Q: The target is epsilon-antitoxin from Lactobacillaceae: MKLDYQQTYKKEILTEFASSIYAKVVNLVVDQELNIHDESHFLVKLMHQLGDAKLVIMDAHSLGELETIQAYWQAMNNFIDSLPTKSKVA

The starting binder is: NRARRRARRLFRRIIRIFNRIARSVARNGTLTPADREAIQEALDDRDELEEIMEENGIGQDDLADDADDADD

Predicted starting complex, target first:
Amino acid sequence: MKLDYQQTYKKEILTEFASSIYAKVVNLVVDQELNIHDESHFLVKLMHQLGDAKLVIMDAHSLGELETIQAYWQAMNNFIDSLPTKSKVA
Amino acid sequence: NRARRRARRLFRRIIRIFNRIARSVARNGTLTPADREAIQEALDDRDELEEIMEENGIGQDDLADDADDADD
């Protein structure tokens, strides 16, 4: 058995989940026509901090840490998915 | 518009909470009990934000702009 295979598999799944949520935040930044390099704006700062938080997933030392990190990403996803959009349908 | 200003304030507040927690996760790889409480508060604020937005026809494209109100 490869060393820590279950942990590696969970890291990959969580990274994919986090990446999908990160993309939603990027879309908010782009849809608001914000400069993606201007970290003085709170939403752009979030985008960059999520990128950093995503990289930490691969450095987690236990399944418990991964489950805790997942709770943050689940809460973020729930927040973003619940927000109304104005219909962009013409 | 008072409803739009309140929505922007709630949105900024919620994002600041998630910013703080994202930094904590990036630094520590985990959530503290205080971070978990903060998530719940942000989700409660999200429910209020969602209601205001739906009642007033406010969309996500209205939330990131701070230009309407310097008084707050």
């Amino acid at each position: 058995m490869k060393l820590d295979y279950q942990q590696t598999y969970k890291k990959e799944i969580l990274t994919e989940f986090a990446s999908s949520i990160y993309a939603k935040v990027v879309n908010l930044v782009v849809d608001q026509e914000l400069n993606i390099h201007d970290e003085s704006h709170f939403l752009v700062k979030l985008m960059h901090q999520l990128g950093d938080a995503k990289l930490v997933i691969m450095d987690a030392h236990s399944l418990g840490e991964l489950e805790t990190i997942q709770a943050y990403w689940q809460a973020m996803n729930n927040f973003i998915d619940s927000l109304p959009t104005k219909s962009k349908v013409a | 518009n008072r409803a739009r200003r309140r929505a922007r304030r709630l949105f900024r507040r919620i994002i600041r909470i998630f910013n703080r927690i994202a930094r904590s996760v990036a630094r520590n790889g985990t959530l503290t009990p205080a971070d978990r409480e903060a998530i719940q508060e942000a989700l409660d604020d999200r429910d209020e934000l969602e209601e205001i937005m739906e009642e007033n026809g406010i969309g996500q494209d209205d939330l990131a702009d701070d230009a309407d109100d310097a008084d707050d």

All structures and effects discussed here are predictions from a model, with no experimental test behind them.

What happens with the binder replacements F18->L and N19->F?

A: The calculation strongly disfavors them. In the binder's first helix, F18 lies against target Y72, A75, M76 and F79, while N19 hydrogen-bonds to the backbone of target F42 and L46. The candidate has no reliable placement, so either lost aromatic packing or a bulky group replacing a polar one could be responsible.

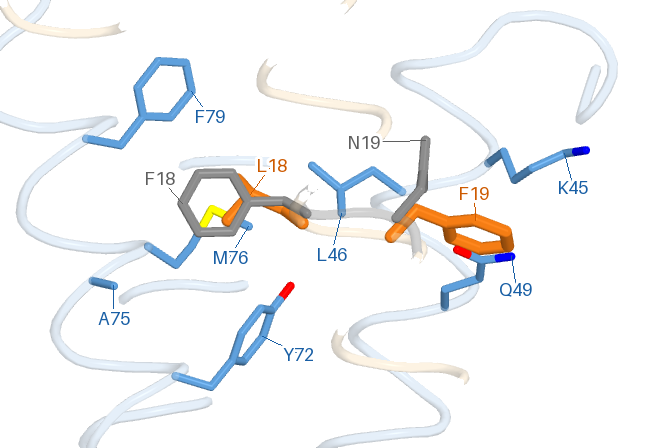
F18->L and N19->F are overlaid on the parent pose near target L46, Y72 and F79, with old side chains gray, new ones orange and target residues blue. In every panel, a dashed line is a polar contact in that particular model; only those that persist from model to model count as bonds in the text.

Q: What about E50->K with G59->Y?

A: This candidate is expected to be a stronger binder and becomes the parent sequence. Loop residue G59 only grazes target P84, T85 and K86, whereas tyrosine rests against them. In the second helix, K50 makes less contact with target S82 and P84 than E50 does. The added ring surface is a plausible source of the gain, though it is not tested alone.

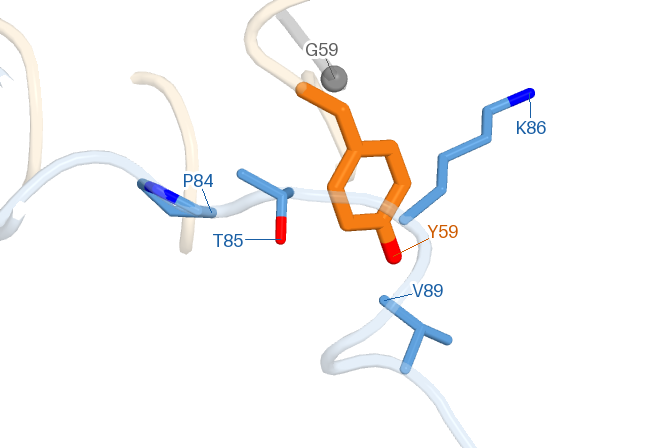
G59->Y is shown beside target P84, T85 and K86.

Q: And I15->V with R36->M?

A: The calculation is essentially indifferent, so the parent sequence stays. V15 keeps isoleucine's hydrophobic contacts with target F42, L43, L46 and F79, suggesting some tolerance for a smaller branched residue. M36 settles against target A71, which arginine only brushes, and binder T30 gains a hydrogen bond to target T68, without net benefit.

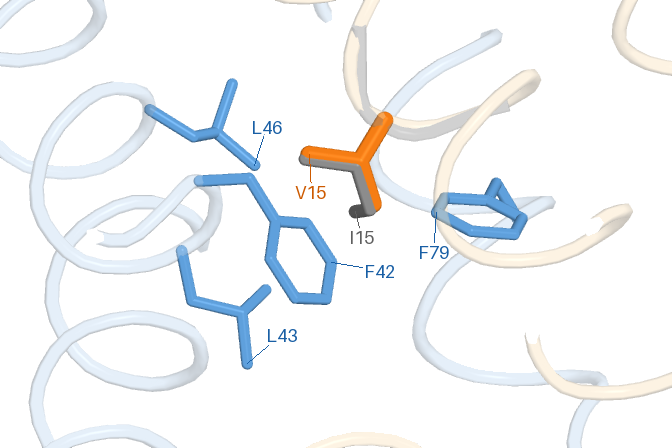
I15->V is shown among target F42, L43, L46 and F79.

Q: How do R23->Y, I39->Y and R46->A fare?

A: They are predicted to destabilize the complex greatly. From the second helix, R46 hydrogen-bonds to target N78 and S82 and lies along F79, S82 and L83; alanine retains only the F79 contact. Y23 loses arginine's contact with target Q49, while Y39 still meets target Y72. The missing hydrogen bonds may matter most, but the effects cannot be separated.

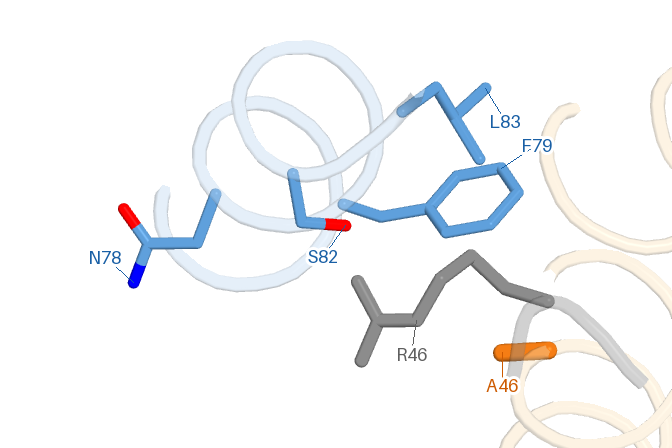
R46->A is shown with target N78, F79, S82 and L83.

Q: What comes of T30->R, Q60->L and D61->E?

A: They are predicted to stabilize the complex and are carried into the parent sequence. In the third helix, E61 gives up aspartate's backbone hydrogen bond to target Q32 but bonds to target T85 and the backbone of K86 and S87, perhaps thanks to its longer reach. L60 loses glutamine's bond to the target I80 backbone, yet keeps its packing on target L28 and T85 and its backbone bond to P84. R30 stays peripheral, while nearby binder L31 gains a backbone bond to target T68.

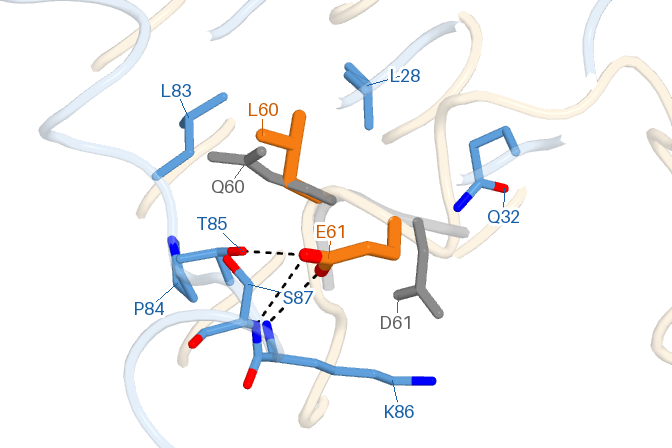
Q60->L and D61->E are shown near target L28 and P84 through S87.

Q: Suppose the replacements are A22->S, E61->D and A64->E.

A: A much weaker binder is expected, with no dependable pose. In the parent sequence, A22 fits against target Q49 and Y72, and A64 against target L28 and Q32. Larger, polar groups may fit these sites poorly, and the shorter D61 may miss the bonds to target T85 through S87.

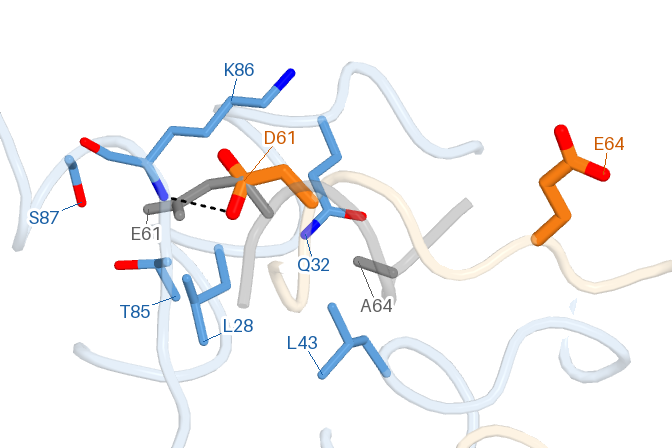
E61->D and A64->E are shown near target L28, Q32 and T85 through S87.

Q: What do L31->F and I39->A do?

A: The pair is disfavored by the calculation. In the loop after the first helix, F31 keeps leucine's packing on target T68, A71 and Y72 but loses the backbone bond to T68. A39 leaves target Y72 and scarcely reaches A75. Both changes could loosen the fit around that tyrosine.

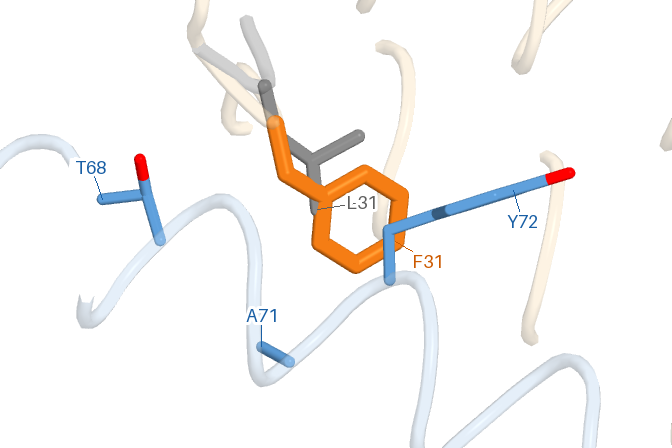
L31->F is shown against target T68, A71 and Y72.

Q: And I14->T with A64->E?

A: These are predicted to destabilize the complex severely. T14 still touches target F79, though with a more polar side chain. E64 loses alanine's packing on target L28 and Q32 and its backbone bond to H41, and binder E61 lets go of target T85 and S87. The third helix may be unable to seat the glutamate comfortably.

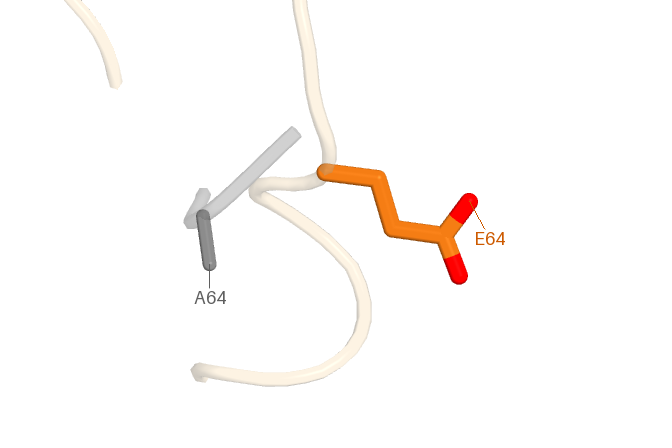
A64->E is shown with the old binder overlaid on the new pose and no target residue near enough to draw.

Q: How about F11->V, L31->S and L43->K?

A: This candidate is expected to be a weaker binder. F11, in the first helix, spans target F42, L43, F79 and L83, while valine reaches only F42. S31 hydrogen-bonds to target T68 but leaves A71 and Y72, and binder K43 contacts target A75 instead of F79. New contacts elsewhere apparently cannot repay the lost hydrophobic cover.

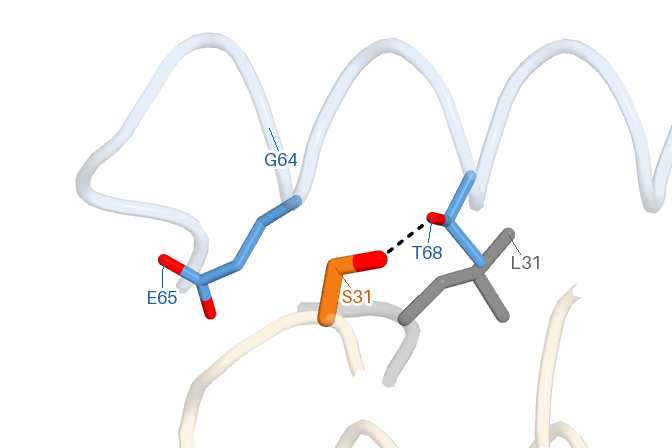
L31->S is shown near target G64, E65 and T68, with the old binder overlaid on the new pose.

Q: What is the effect of F18->E, L49->I and K50->M?

A: The calculation heavily disfavors this candidate and cannot place it with confidence. Glutamate would put a charge where F18 meets the largely nonpolar face of target Y72, A75, M76 and F79, which is probably costly. Binder L49 touches target L83 and binder K50 is marginal, but their replacements may contribute too.

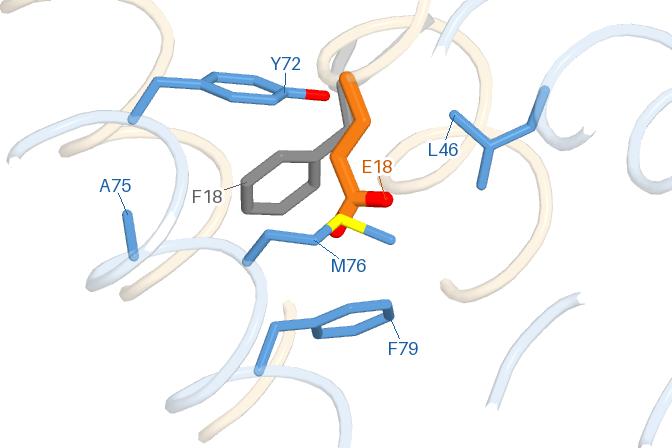
F18->E is overlaid on the parent pose near target Y72, A75, M76 and F79.

Q: What if N19->F is combined with L31->F?

A: A far weaker binder is predicted. F19 meets the same target residues as the parent's asparagine, K45, L46 and Q49, while F31 loses target A71 and the backbone bond to T68, gaining I69. Binder I15, A22 and I39 also shed contacts, suggesting that the larger rings disturb neighboring packing.

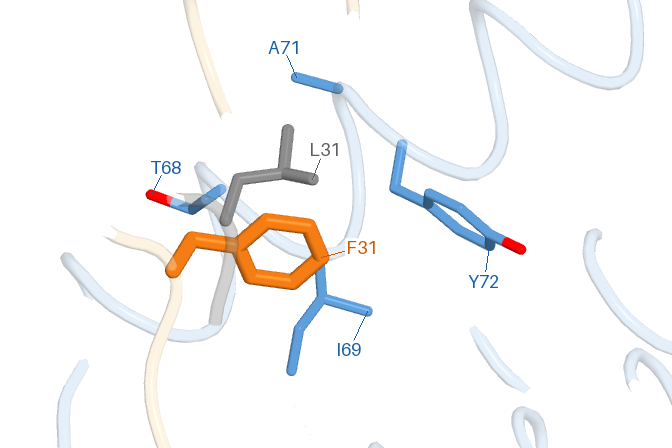
L31->F is shown with target T68, I69, A71 and Y72.

Q: And A22->G with L31->F?

A: The complex is predicted to be greatly destabilized. Without alanine's methyl group, G22 hardly reaches target Q49 and Y72, and glycine also tends to weaken helices. F31 again lacks the bond to target T68 and the contact with A71.

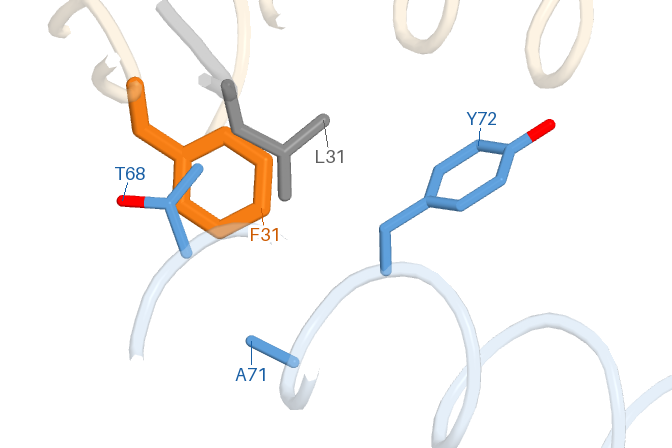
L31->F is shown beside target T68, A71 and Y72.

Q: Where do I15->L, F18->N and E61->D lead?

A: To a strongly disfavored candidate with no trustworthy pose. The small, polar N18 seems ill suited to covering target Y72, M76 and F79. However, L15 also changes the shape offered to target F42 and L46, and D61 shortens the side chain that bonds near target T85.

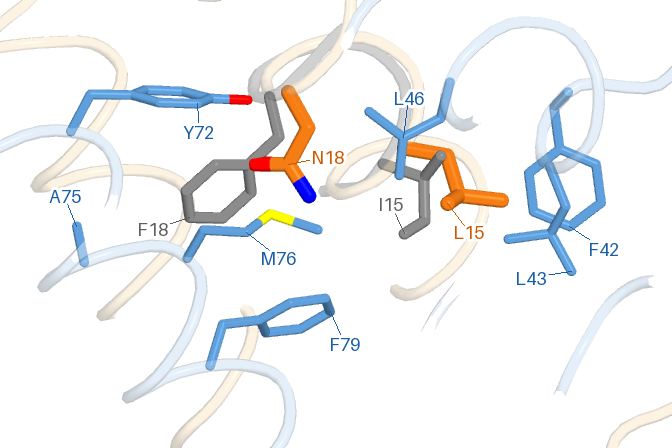
I15->L and F18->N are overlaid on the parent pose near target F42, L46, Y72 and F79.

Q: What happens with F11->L and D62->Y?

A: The candidate is expected to be a weaker binder, and it docks differently. L11 lies on target T68 and Y72, away from phenylalanine's site around F42 and F79. Y62 loses aspartate's salt bridge to target K86 and finds no lasting partner. Either loss could undermine the original orientation.

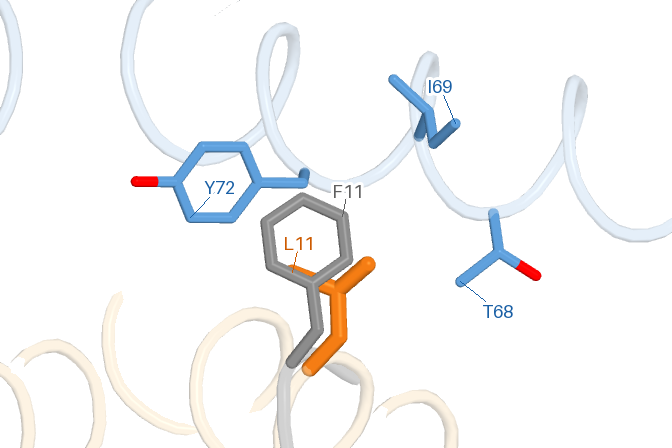
F11->L is shown near target T68, I69 and Y72, with the old binder overlaid on the new pose.

Q: And F11->A with R46->Q?

A: The predicted destabilization is large. Neither new residue holds a contact with the target, so the ring packing around target F42 and F79 disappears along with the hydrogen bonds to N78 and S82. The binder shifts, and its F18 loses the backbone bond to target Y72.

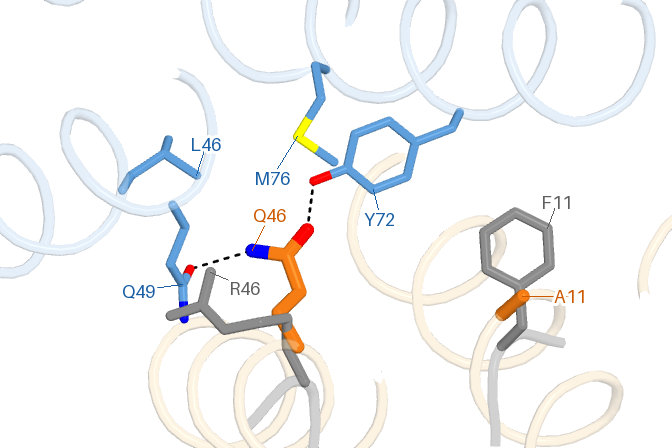
F11->A and R46->Q are shown with target L46, Q49, Y72 and M76, the old binder overlaid on the new pose.

Q: How does F18->A with L60->F turn out?

A: It is sharply disfavored, and its placement is uncertain. Alanine would leave much of the target surface around Y72, M76 and F79 uncovered, while F60 might crowd leucine's site between target L28 and T85. Every candidate replacing F18 so far lacks a reliable pose, although each carries other changes.

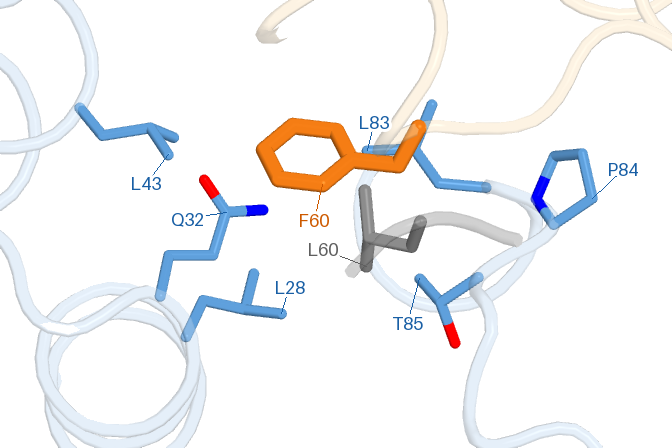
L60->F is shown near target L28, Q32, P84 and T85.

Q: What about A22->R, R30->Q and I39->V?

A: This is expected to be a much weaker binder, and no convincing pose emerges. Arginine may be too large for alanine's space against target Q49 and Y72. V39 also trims the side chain facing target Y72 and A75, whereas binder R30 has little contact to lose.

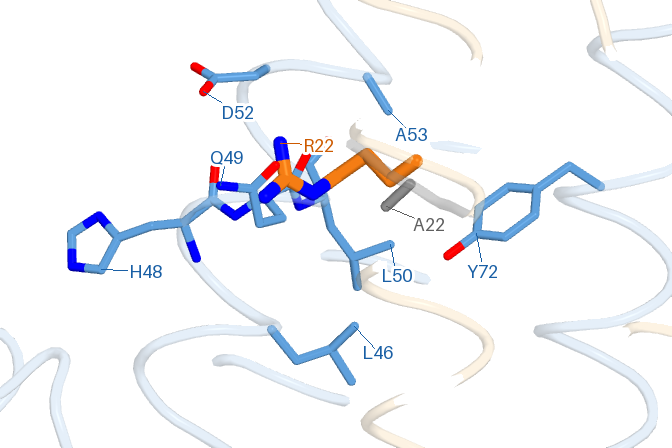
A22->R is overlaid on the parent pose near target Q49, D52, A53 and Y72.

Q: And I39->T with L49->R?

A: They are predicted to destabilize the complex substantially, leaving no credible placement. Both make nonpolar contact residues of the second helix polar: I39 faces target Y72 and A75, and L49 faces target L83. Burying a hydroxyl or a charge there is plausibly unfavorable.

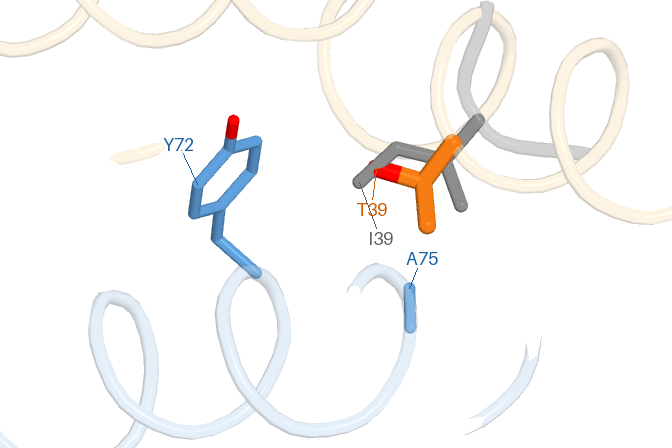
I39->T is overlaid on the parent pose beside target Y72 and A75.

Q: What do A22->G, L31->F and A64->E do together?

A: The calculation strongly disfavors them. G22 only skims target Q49, A53 and Y72, and F31 lacks the backbone bond to target T68. E64 touches target Q32 and H41 but loses L28 and the bond to H41. Since the other two replacements already fare very poorly together, this says little about E64 itself.

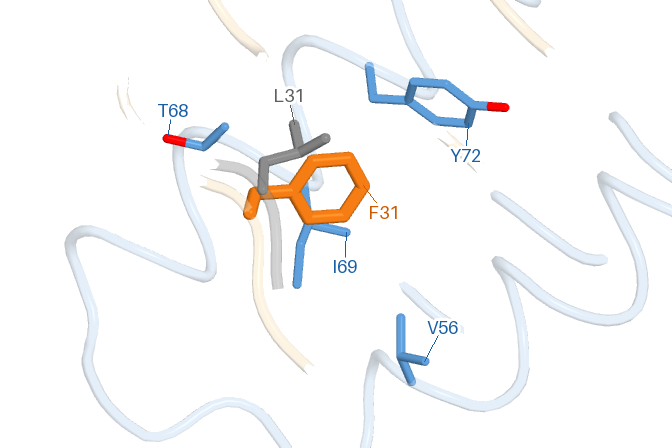
L31->F is shown near target T68, I69 and Y72, with the old binder overlaid on the new pose.

Q: Which design comes out best overall?

A: The one carrying T30->R, E50->K, G59->Y, Q60->L and D61->E, which has a confidently modelled interface and is expected to be a stronger binder than the start: NRARRRARRLFRRIIRIFNRIARSVARNGRLTPADREAIQEALDDRDELKEIMEENGIYLEDLADDADDADD

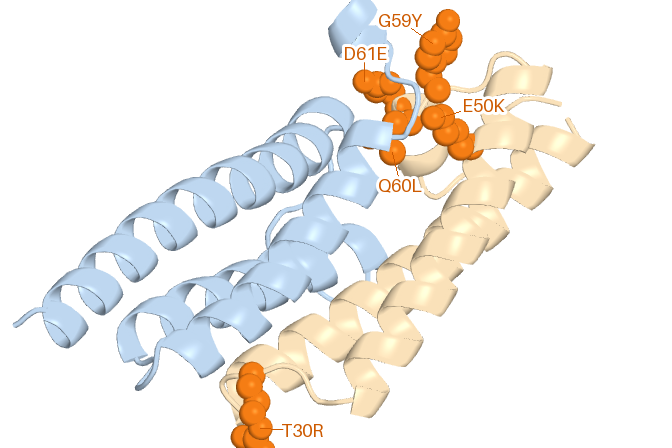
The final complex is shown with the target pale blue, the binder pale orange and side chains differing from the start as orange spheres.

Q: What does this target want from a binder?

A: The predictions favor hydrophobic cover of the target surface formed by F42, L43, L46, Y72, A75, M76, F79 and L83. On the binder, that means phenylalanine at 11 and 18, a branched nonpolar residue at 15, and aliphatic support from I14, L31, I39, L43 and L49. Alanine suits the close approaches at 22 and 64.

Around that core, they favor binder R46 bonding to target N78 and S82, and binder Y59, L60, E61 and D62 engaging target P84 through S87 by packing, hydrogen bonds and a salt bridge.

They argue against shrinking the phenylalanines or R46, putting polar groups on the hydrophobic face, adding rings at 19 or 31, and resizing the two alanines. Because the replacements come in groups, these preferences for single positions remain inferences.